# Shaping a minibinder against the terminase small subunit

The starting design is a 78-residue minibinder that lays its first two helices, and the loop between them, against a helical surface of the terminase small subunit.

Target sequence: MSEVTIEQLEDQRKSEQNVVDRRDAALRLANNRDFKKLILEGFCGTEAARYVQESGDPMLSPEARQDALNMAQASGHLKRFLSYTVLFGNTSARTVKELDEALDEARGEEGAE

Starting design: SEATEIVIAIAKNLSEGPIQPAGVEIVADYVLDILRGNGIDPEEAIELLEDLKDNVEDMSDEEVRDTLREIIEVLKGL

Modelled complex:
């Protein structure tokens, strides 16, 4: 079995850092007042509840009821996407820290040779 | 249940890393949806998750971790 190289560690670190960067972007959105009000509280909260009610309203056409259901479901998918973006980023941040330690050791060992 | 196991894993993920209030709020809100959508309604865990969702900005990191650990223990008791 070949040994893990510095280049392989650097490539893995870059990949994991991209996941961390995605988490950081999600956190910046979550801290933005307009995103919180319009998307998190609005689309994913108040509006989603309204769409659920519309999806069961017999006074609407079947097409309008289906569209309302699709909108409510979209809000659920958005919450899931944001949540997992944060969670994957947390995991990758730990991996980046471990990779930095492994790179420090590998680079120090190479220099001592 | 599968949904309960997923929520436990999520709570562990949050408790083991740096506490980021906006992330905890988003994830707590999503976890409430998971529990509610699966008919899992342990009053104590729901109250703890709502407390996180509503109050995380006013909690210390250790208070947040303790709350997450308590949620895990409640769910494991189901």
């Amino acid at each position: 079995m070949s040994e893990v190289t510095i280049e392989q560690l650097e490539d893995q670190r870059k990949s994991e850092q991209n996941v961390v960067d995605r988490r950081d972007a999600a956190l910046r959105l979550a801290n933005n007042r307009d995103f919180k009000k319009l998307i998190l509280e609005g689309f994913c909260g108040t509006e989603a509840a309204r769409y659920v009610q519309e999806s069961g309203d017999p006074m609407l056409s079947p097409e309008a009821r289906q569209d309302a259901l699709n909108m409510a479901q979209a809000s659920g998918h958005l919450k899931r996407f944001l949540s997992y973006t944060v969670l994957f980023g947390n995991t990758s941040a730990r991996t980046v820290k471990e990779l930095d330690e492994a790179l420090d050791e590998a680079r120090g060992e190479e220099g001592a040779e | 249940s599968e949904a309960t196991e997923i929520v436990i894993a999520i709570a562990k993920n949050l408790s083991e890393g740096p506490i980021q209030p906006a992330g905890v709020e988003i994830v707590a809100d999503y976890v409430l949806d998971i529990l509610r959508g699966n008919g899992i309604d342990p009053e104590e865990a729901i109250e703890l998750l709502e407390d996180l969702k509503d109050n995380v900005e006013d909690m210390s990191d250790e208070e947040v971790r303790d709350t997450l650990r308590e949620i895990i223990e409640v769910l494991k008791g189901l």

On binder helix 1, Ile10, Asn13 and Leu14 gather around target Leu87. On helix 2, Ile26, Val27 and Tyr30 meet the surface around target Ser83, while binder Asp29 and Asp33 form salt bridges with target Lys79.

Each design is built from the best so far, called the reference, and compared with it. All structures and binding effects are computed, not measured, and may be mistaken.

## Ile26→Leu

What comes of swapping isoleucine for its isomer in helix 2?

Prediction: The design ranks higher and becomes the reference. Binder Ile26 touches target Ala30, Leu82 and Ser83, whereas Leu26 nestles against Leu40 and Leu82. Leucine branches farther from the backbone, which may fit this hydrophobic patch better, and it generally suits helices.

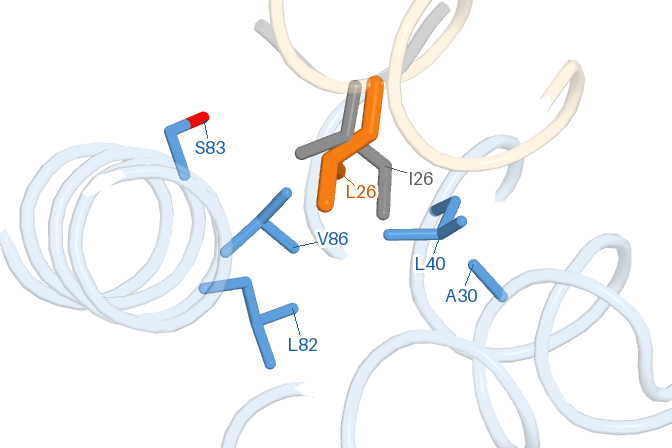
Ile26→Leu, with the old side chain gray, the new one orange, and target residues including Ala30, Leu40 and Leu82 blue. Only one of the repeated predictions is pictured each time, with dashes for its possible hydrogen bonds; a bond that most other predictions lack is treated as absent in the text.

## Tyr30→Asp

How does a small acid fare in place of this helix 2 ring?

Prediction: It ranks far lower. Binder Tyr30 lies against target Arg80, Ser83 and Tyr84. Aspartate makes a salt bridge with Arg80 and a hydrogen bond with Ser83, but loses Tyr84. These bonds, even with added packing nearby, apparently cannot replace the broad ring.

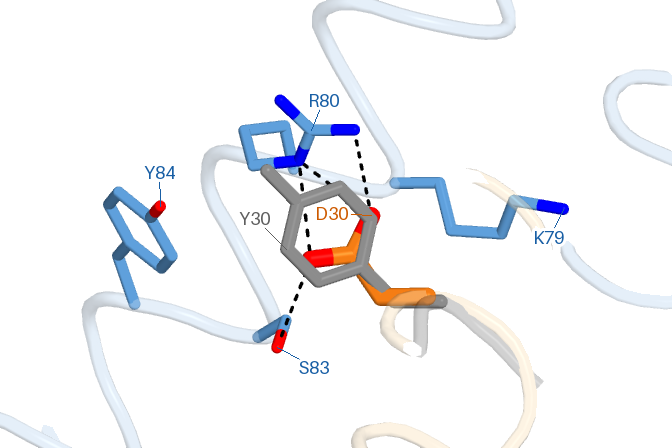
Tyr30→Asp beside target Lys79, Arg80, Ser83 and Tyr84.

## Ala22→Leu, Tyr30→Glu and Glu57→Leu

What if helix 2 takes Leu22 and Glu30, and a loop takes Leu57?

Prediction: The combination ranks far lower, and the binder sits differently. Its residue 22 moves from target Ala30 to His77 and Arg80, while residue 30 leaves the Tyr84 patch for target Ala49 and Val52. Binder residue 57 remains peripheral. Losing the ring may contribute, but the mutations are not separated.

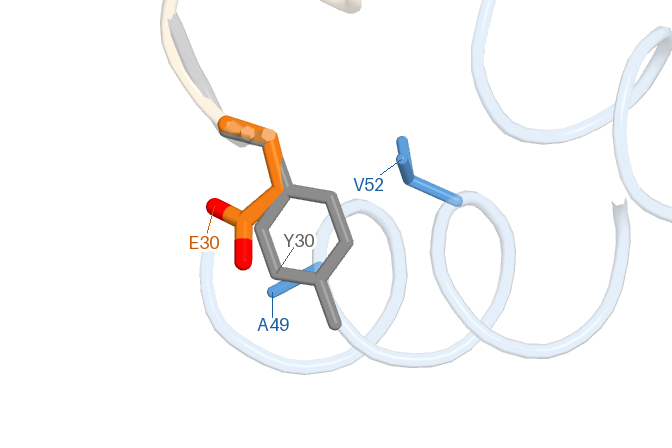
Tyr30→Glu near target Ala49 and Val52, with the old binder laid onto the new pose.

## Ile10→Val, Leu26→Trp and Tyr30→Trp

What follows from trimming a helix 1 side chain and placing two tryptophans on helix 2?

Prediction: This design ranks far lower, with no reliable placement on the target. In the reference, these positions meet target Leu87, the Leu40 patch and the Tyr84 patch, respectively. The tryptophans may crowd the interface, though there are no dependable new contacts to check.

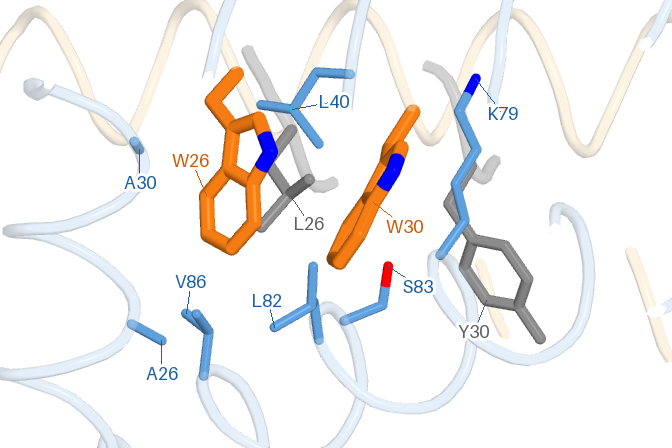
Leu26→Trp and Tyr30→Trp with target residues including Leu40, Lys79, Leu82 and Ser83.

## Ala22→Lys, Asp29→Leu and Tyr30→Phe

How do these mutations along helix 2 work together?

Prediction: They rank far lower, and the binder's position is uncertain. Lysine adds bulk where alanine meets target Ala30, leucine cannot form the salt bridge with target Lys79, and phenylalanine lacks tyrosine's hydroxyl. Any of these could matter.

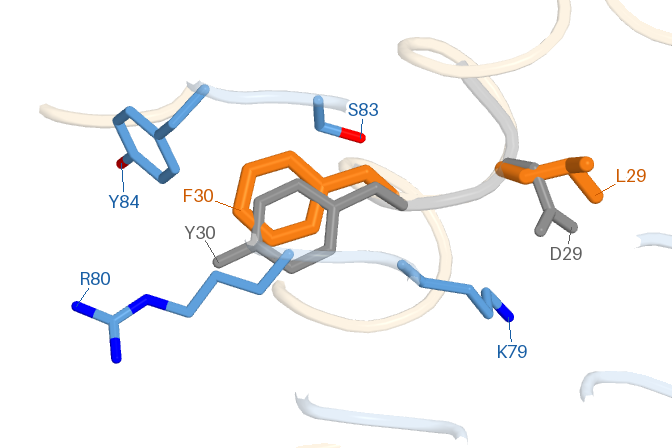
Tyr30→Phe and Asp29→Leu, overlaid on the earlier pose beside target Lys79, Arg80, Ser83 and Tyr84.

## Leu14→Glu

What does a negative charge do at this helix 1 position?

Prediction: The mutation ranks far lower. Like leucine, binder Glu14 touches target Leu87, and it adds a hydrogen bond to Asn90. However, binder Asn13 loses its bonds to target Asn90 and the Leu87 backbone, and binder Leu26 trades target Leu82 for Ala30 and Ser83. The acid seems to disturb its neighbour's bonding while offering poorer hydrophobic cover.

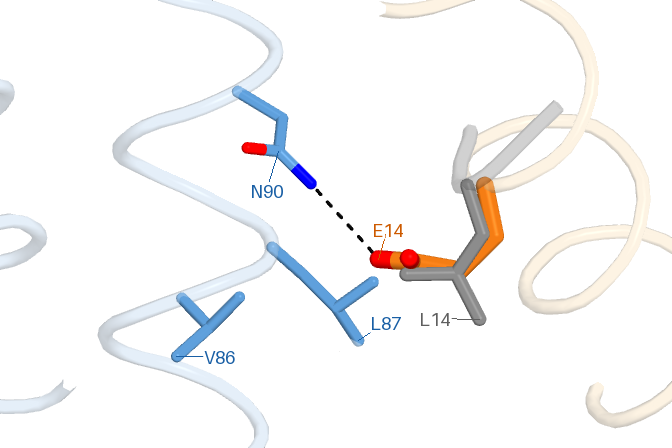
Leu14→Glu beside target Val86, Leu87 and Asn90.

## Ile6→Glu

And what does glutamate do earlier in helix 1?

Prediction: Here it ranks higher, and Glu6 joins Leu26 in the reference. Binder Ile6 only grazes target Tyr84, whereas Glu6 hydrogen-bonds to it and forms a salt bridge with target Arg80. The gain probably comes from giving these polar groups a complementary partner.

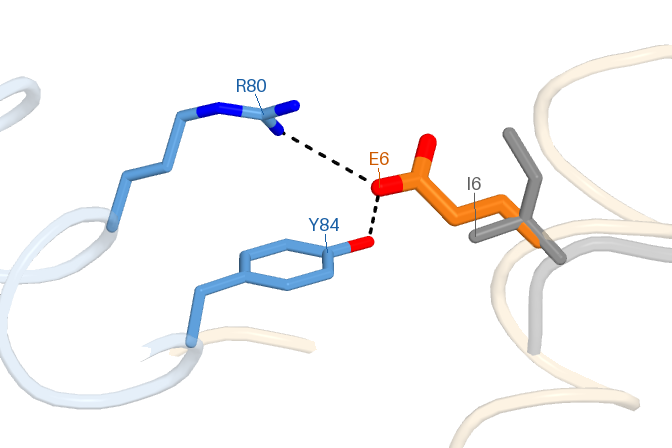
Ile6→Glu with target Arg80 and Tyr84.

## Asn13→Thr, Val27→Leu and Glu57→Asp

What is the effect of chemically similar replacements in both helices and a loop?

Prediction: The result ranks far lower, and the binder shifts. Its Asn13 hydrogen-bonds to target Asn90, Thr91 and the Leu87 backbone; Thr13 merely rests against Leu87. Binder Leu27 keeps valine's partners, Asp57 has no lasting contact, and Leu14 loses hold of target Leu87. The missing bonds are a plausible cause, though not isolated here.

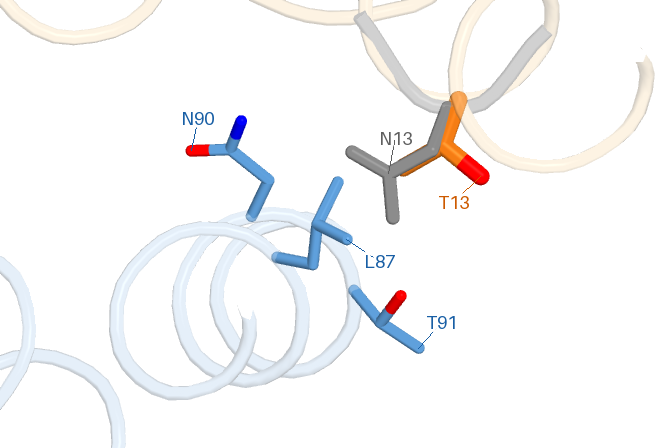
Asn13→Thr beside target Leu87, Asn90 and Thr91.

## Pro42→Ala

Does replacing a loop proline change anything?

Prediction: The design ranks about the same, so the reference keeps Pro42. Neither residue makes sustained contact with the target, which fits the result.

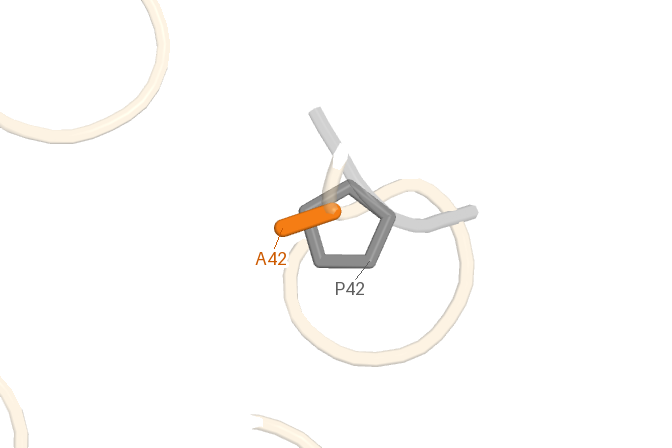
Pro42→Ala, with no target residue near enough to draw.

## Glu6→Trp

How does a large aromatic compare with the acid on helix 1?

Prediction: Tryptophan ranks lower. The links to target Arg80 and Tyr84 disappear, and in a shifted pose binder Trp6 lies against target Gln53, Gly56 and Asp57, hydrogen-bonding to the Gln53 backbone. These contacts appear to be worth less than glutamate's.

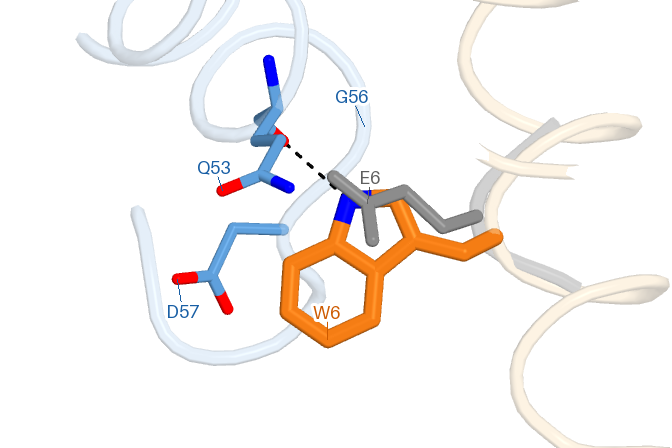
Glu6→Trp near target Gln53, Gly56 and Asp57, with the old binder laid onto the new pose.

## Ile10→Val, Gln20→Lys and Glu25→Asp

What happens with a shorter side chain on each helix and lysine in the connecting loop?

Prediction: Together they rank far lower. Binder Val10 still meets target Leu87, and binder Lys20 still meets target Leu27. Position 25 loses a glancing contact with target Lys36, and binder Asn13 loses its bond to target Asn90. Such modest changes do not fully explain so large a drop.

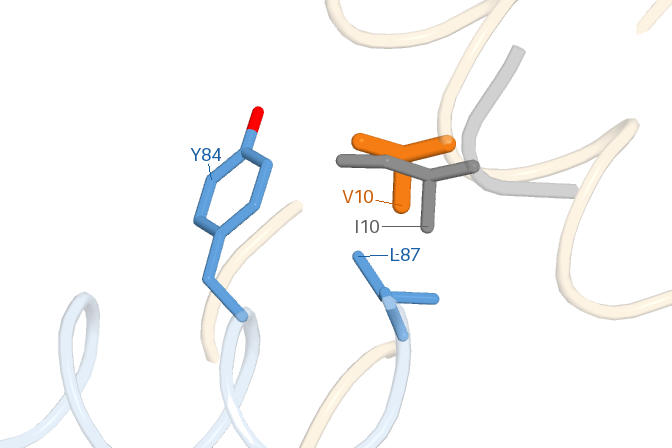
Ile10→Val beside target Tyr84 and Leu87.

## Gly17→Ser, Gln20→His and Leu78→Gln

What about mutating the connecting loop along with the binder's C-terminal residue?

Prediction: This set ranks higher, and all three mutations enter the reference. Where Gly17 has no stable partner, binder Ser17 touches target Asn90 and hydrogen-bonds to Arg94. Binder His20 keeps the contact with target Leu27, and residue 78 stays out of the interface. Binder Ala22 gains target Asn31, while binder Val27 loses target Leu87. Serine's bond may help, but the credit belongs to the set.

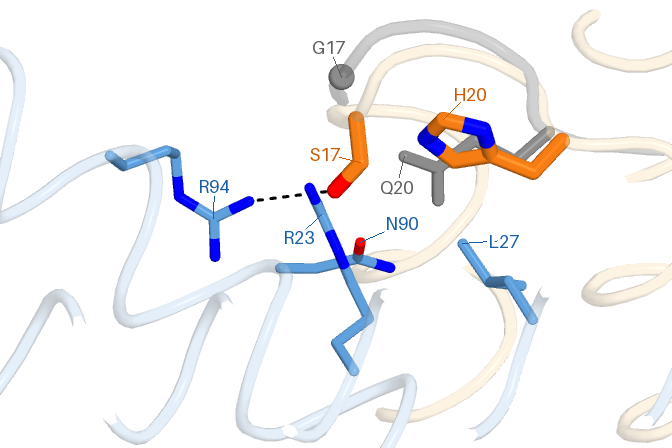
Gln20→His and Gly17→Ser with target Arg23, Leu27, Asn90 and Arg94.

## Asn13→Met

How does a flexible, nonpolar side chain fare at this helix 1 site?

Prediction: Methionine ranks lower. It still touches target Leu87 but gives up asparagine's hydrogen bonds to that backbone and to Asn90 and Thr91. Binder Ser17 also loses its bond to target Arg94. As with threonine, packing alone seems insufficient.

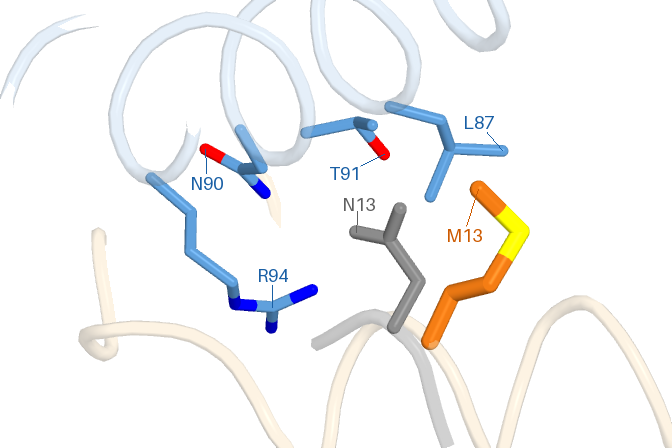
Asn13→Met beside target Leu87, Asn90, Thr91 and Arg94.

## Glu6→Leu, Asn13→Ser and Leu14→Glu

What if the acid and leucine on helix 1 trade places, with serine at position 13?

Prediction: The design ranks far lower. Binder Leu6 only brushes target Tyr84 and lacks the Arg80 salt bridge. Binder Ser13 loses asparagine's bonds, and Glu14 leaves target Leu87 to bond with Asn90. This echoes the single mutations at these positions, though each one's share is unknown.

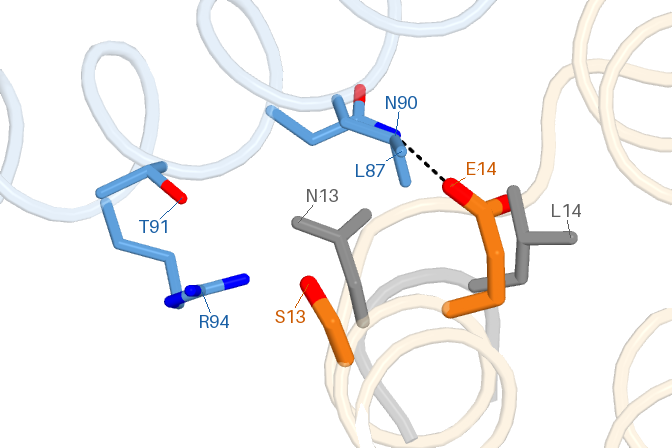
Asn13→Ser and Leu14→Glu with target Leu87, Asn90, Thr91 and Arg94.

## His20→Asn, Leu26→Ile and Tyr30→Phe

Where does a loop asparagine lead when helix 2 regains isoleucine and drops a hydroxyl?

Prediction: It ranks far lower, with a different pose. Binder residue 20 moves from target Leu27 to His77, and residue 26 from target Leu40 and Leu82 to Gly76. Binder Phe30 lands around target Ala49 and Val52. The reference's Tyr30 hydrogen-bonds to target Arg80, so its hydroxyl may matter, but phenylalanine is not tested alone.

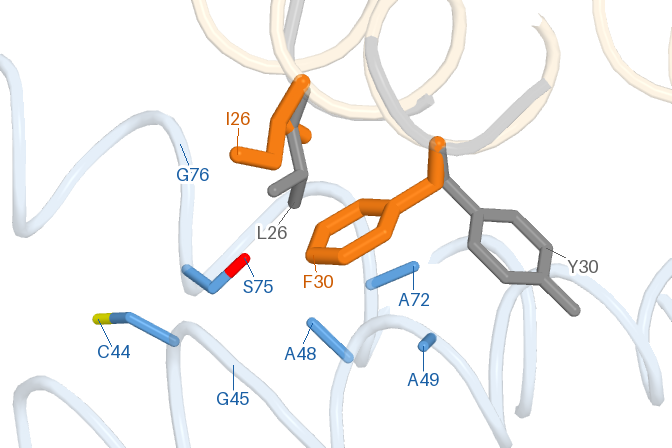
Tyr30→Phe and Leu26→Ile near target Gly45, Ala48, Ala49 and Gly76, with the old binder laid onto the new pose.

## Ser17→Asn

What does a larger polar residue do in the connecting loop?

Prediction: Asparagine ranks far lower, and the binder adopts another placement. Instead of meeting target Asn90 and Arg94, binder Asn17 bonds to target Gln66 and leans on Leu69. Since glycine and serine both allow the original pose, small size may matter here.

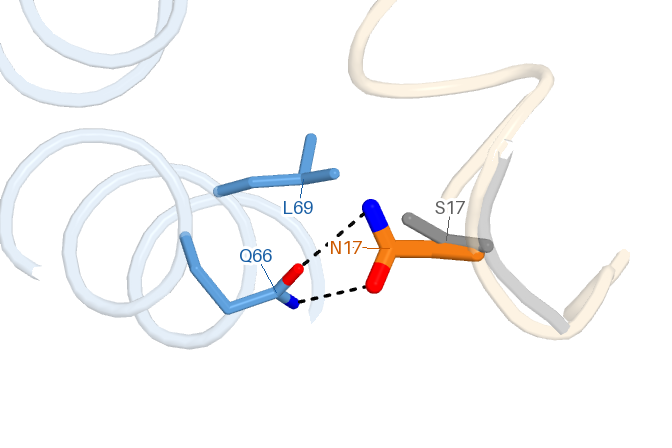
Ser17→Asn near target Gln66 and Leu69, with the old binder laid onto the new pose.

## What does this target want from a binder?

The best design carries Ile6→Glu, Gly17→Ser, Gln20→His, Ile26→Leu and Leu78→Gln. It ranks far higher than the start, with a confidently predicted interface.

Final design: SEATEEVIAIAKNLSESPIHPAGVELVADYVLDILRGNGIDPEEAIELLEDLKDNVEDMSDEEVRDTLREIIEVLKGQ

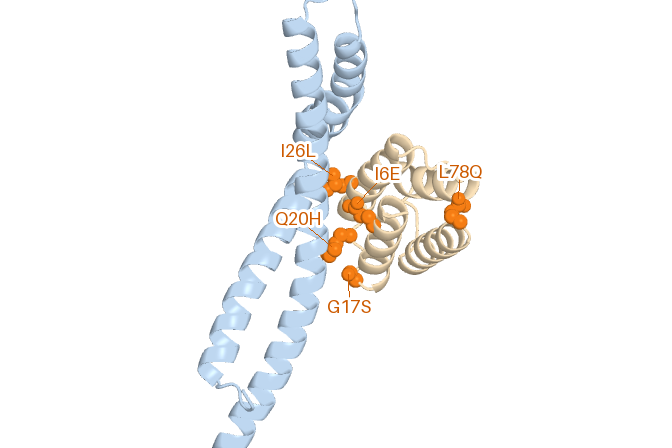
The final complex, with the target pale blue, the binder pale orange and side chains that differ from the start as orange spheres.

The predictions favor a hydrophobic centre: binder Leu26 against target Leu40 and Leu82, binder Ile10 and Leu14 around target Leu87, and binder Tyr30 across target Lys79, Arg80, Ser83 and Tyr84.

Around it, they favor matched polar groups. Binder Glu6 pairs with target Arg80 and Tyr84, and binder Asn13 with target Asn90, Thr91 and the Leu87 backbone. A small serine at position 17 reaches target Arg94. Binder Asp29 and Asp33 complement target Lys79, although neither is tested alone.

The predictions disfavor acids at binder positions 14 and 30, tryptophan at 6, asparagine at 17, and the tested replacements for Asn13. A new hydrogen bond or salt bridge is expected to help most when it leaves the central packing and neighbouring bonds intact.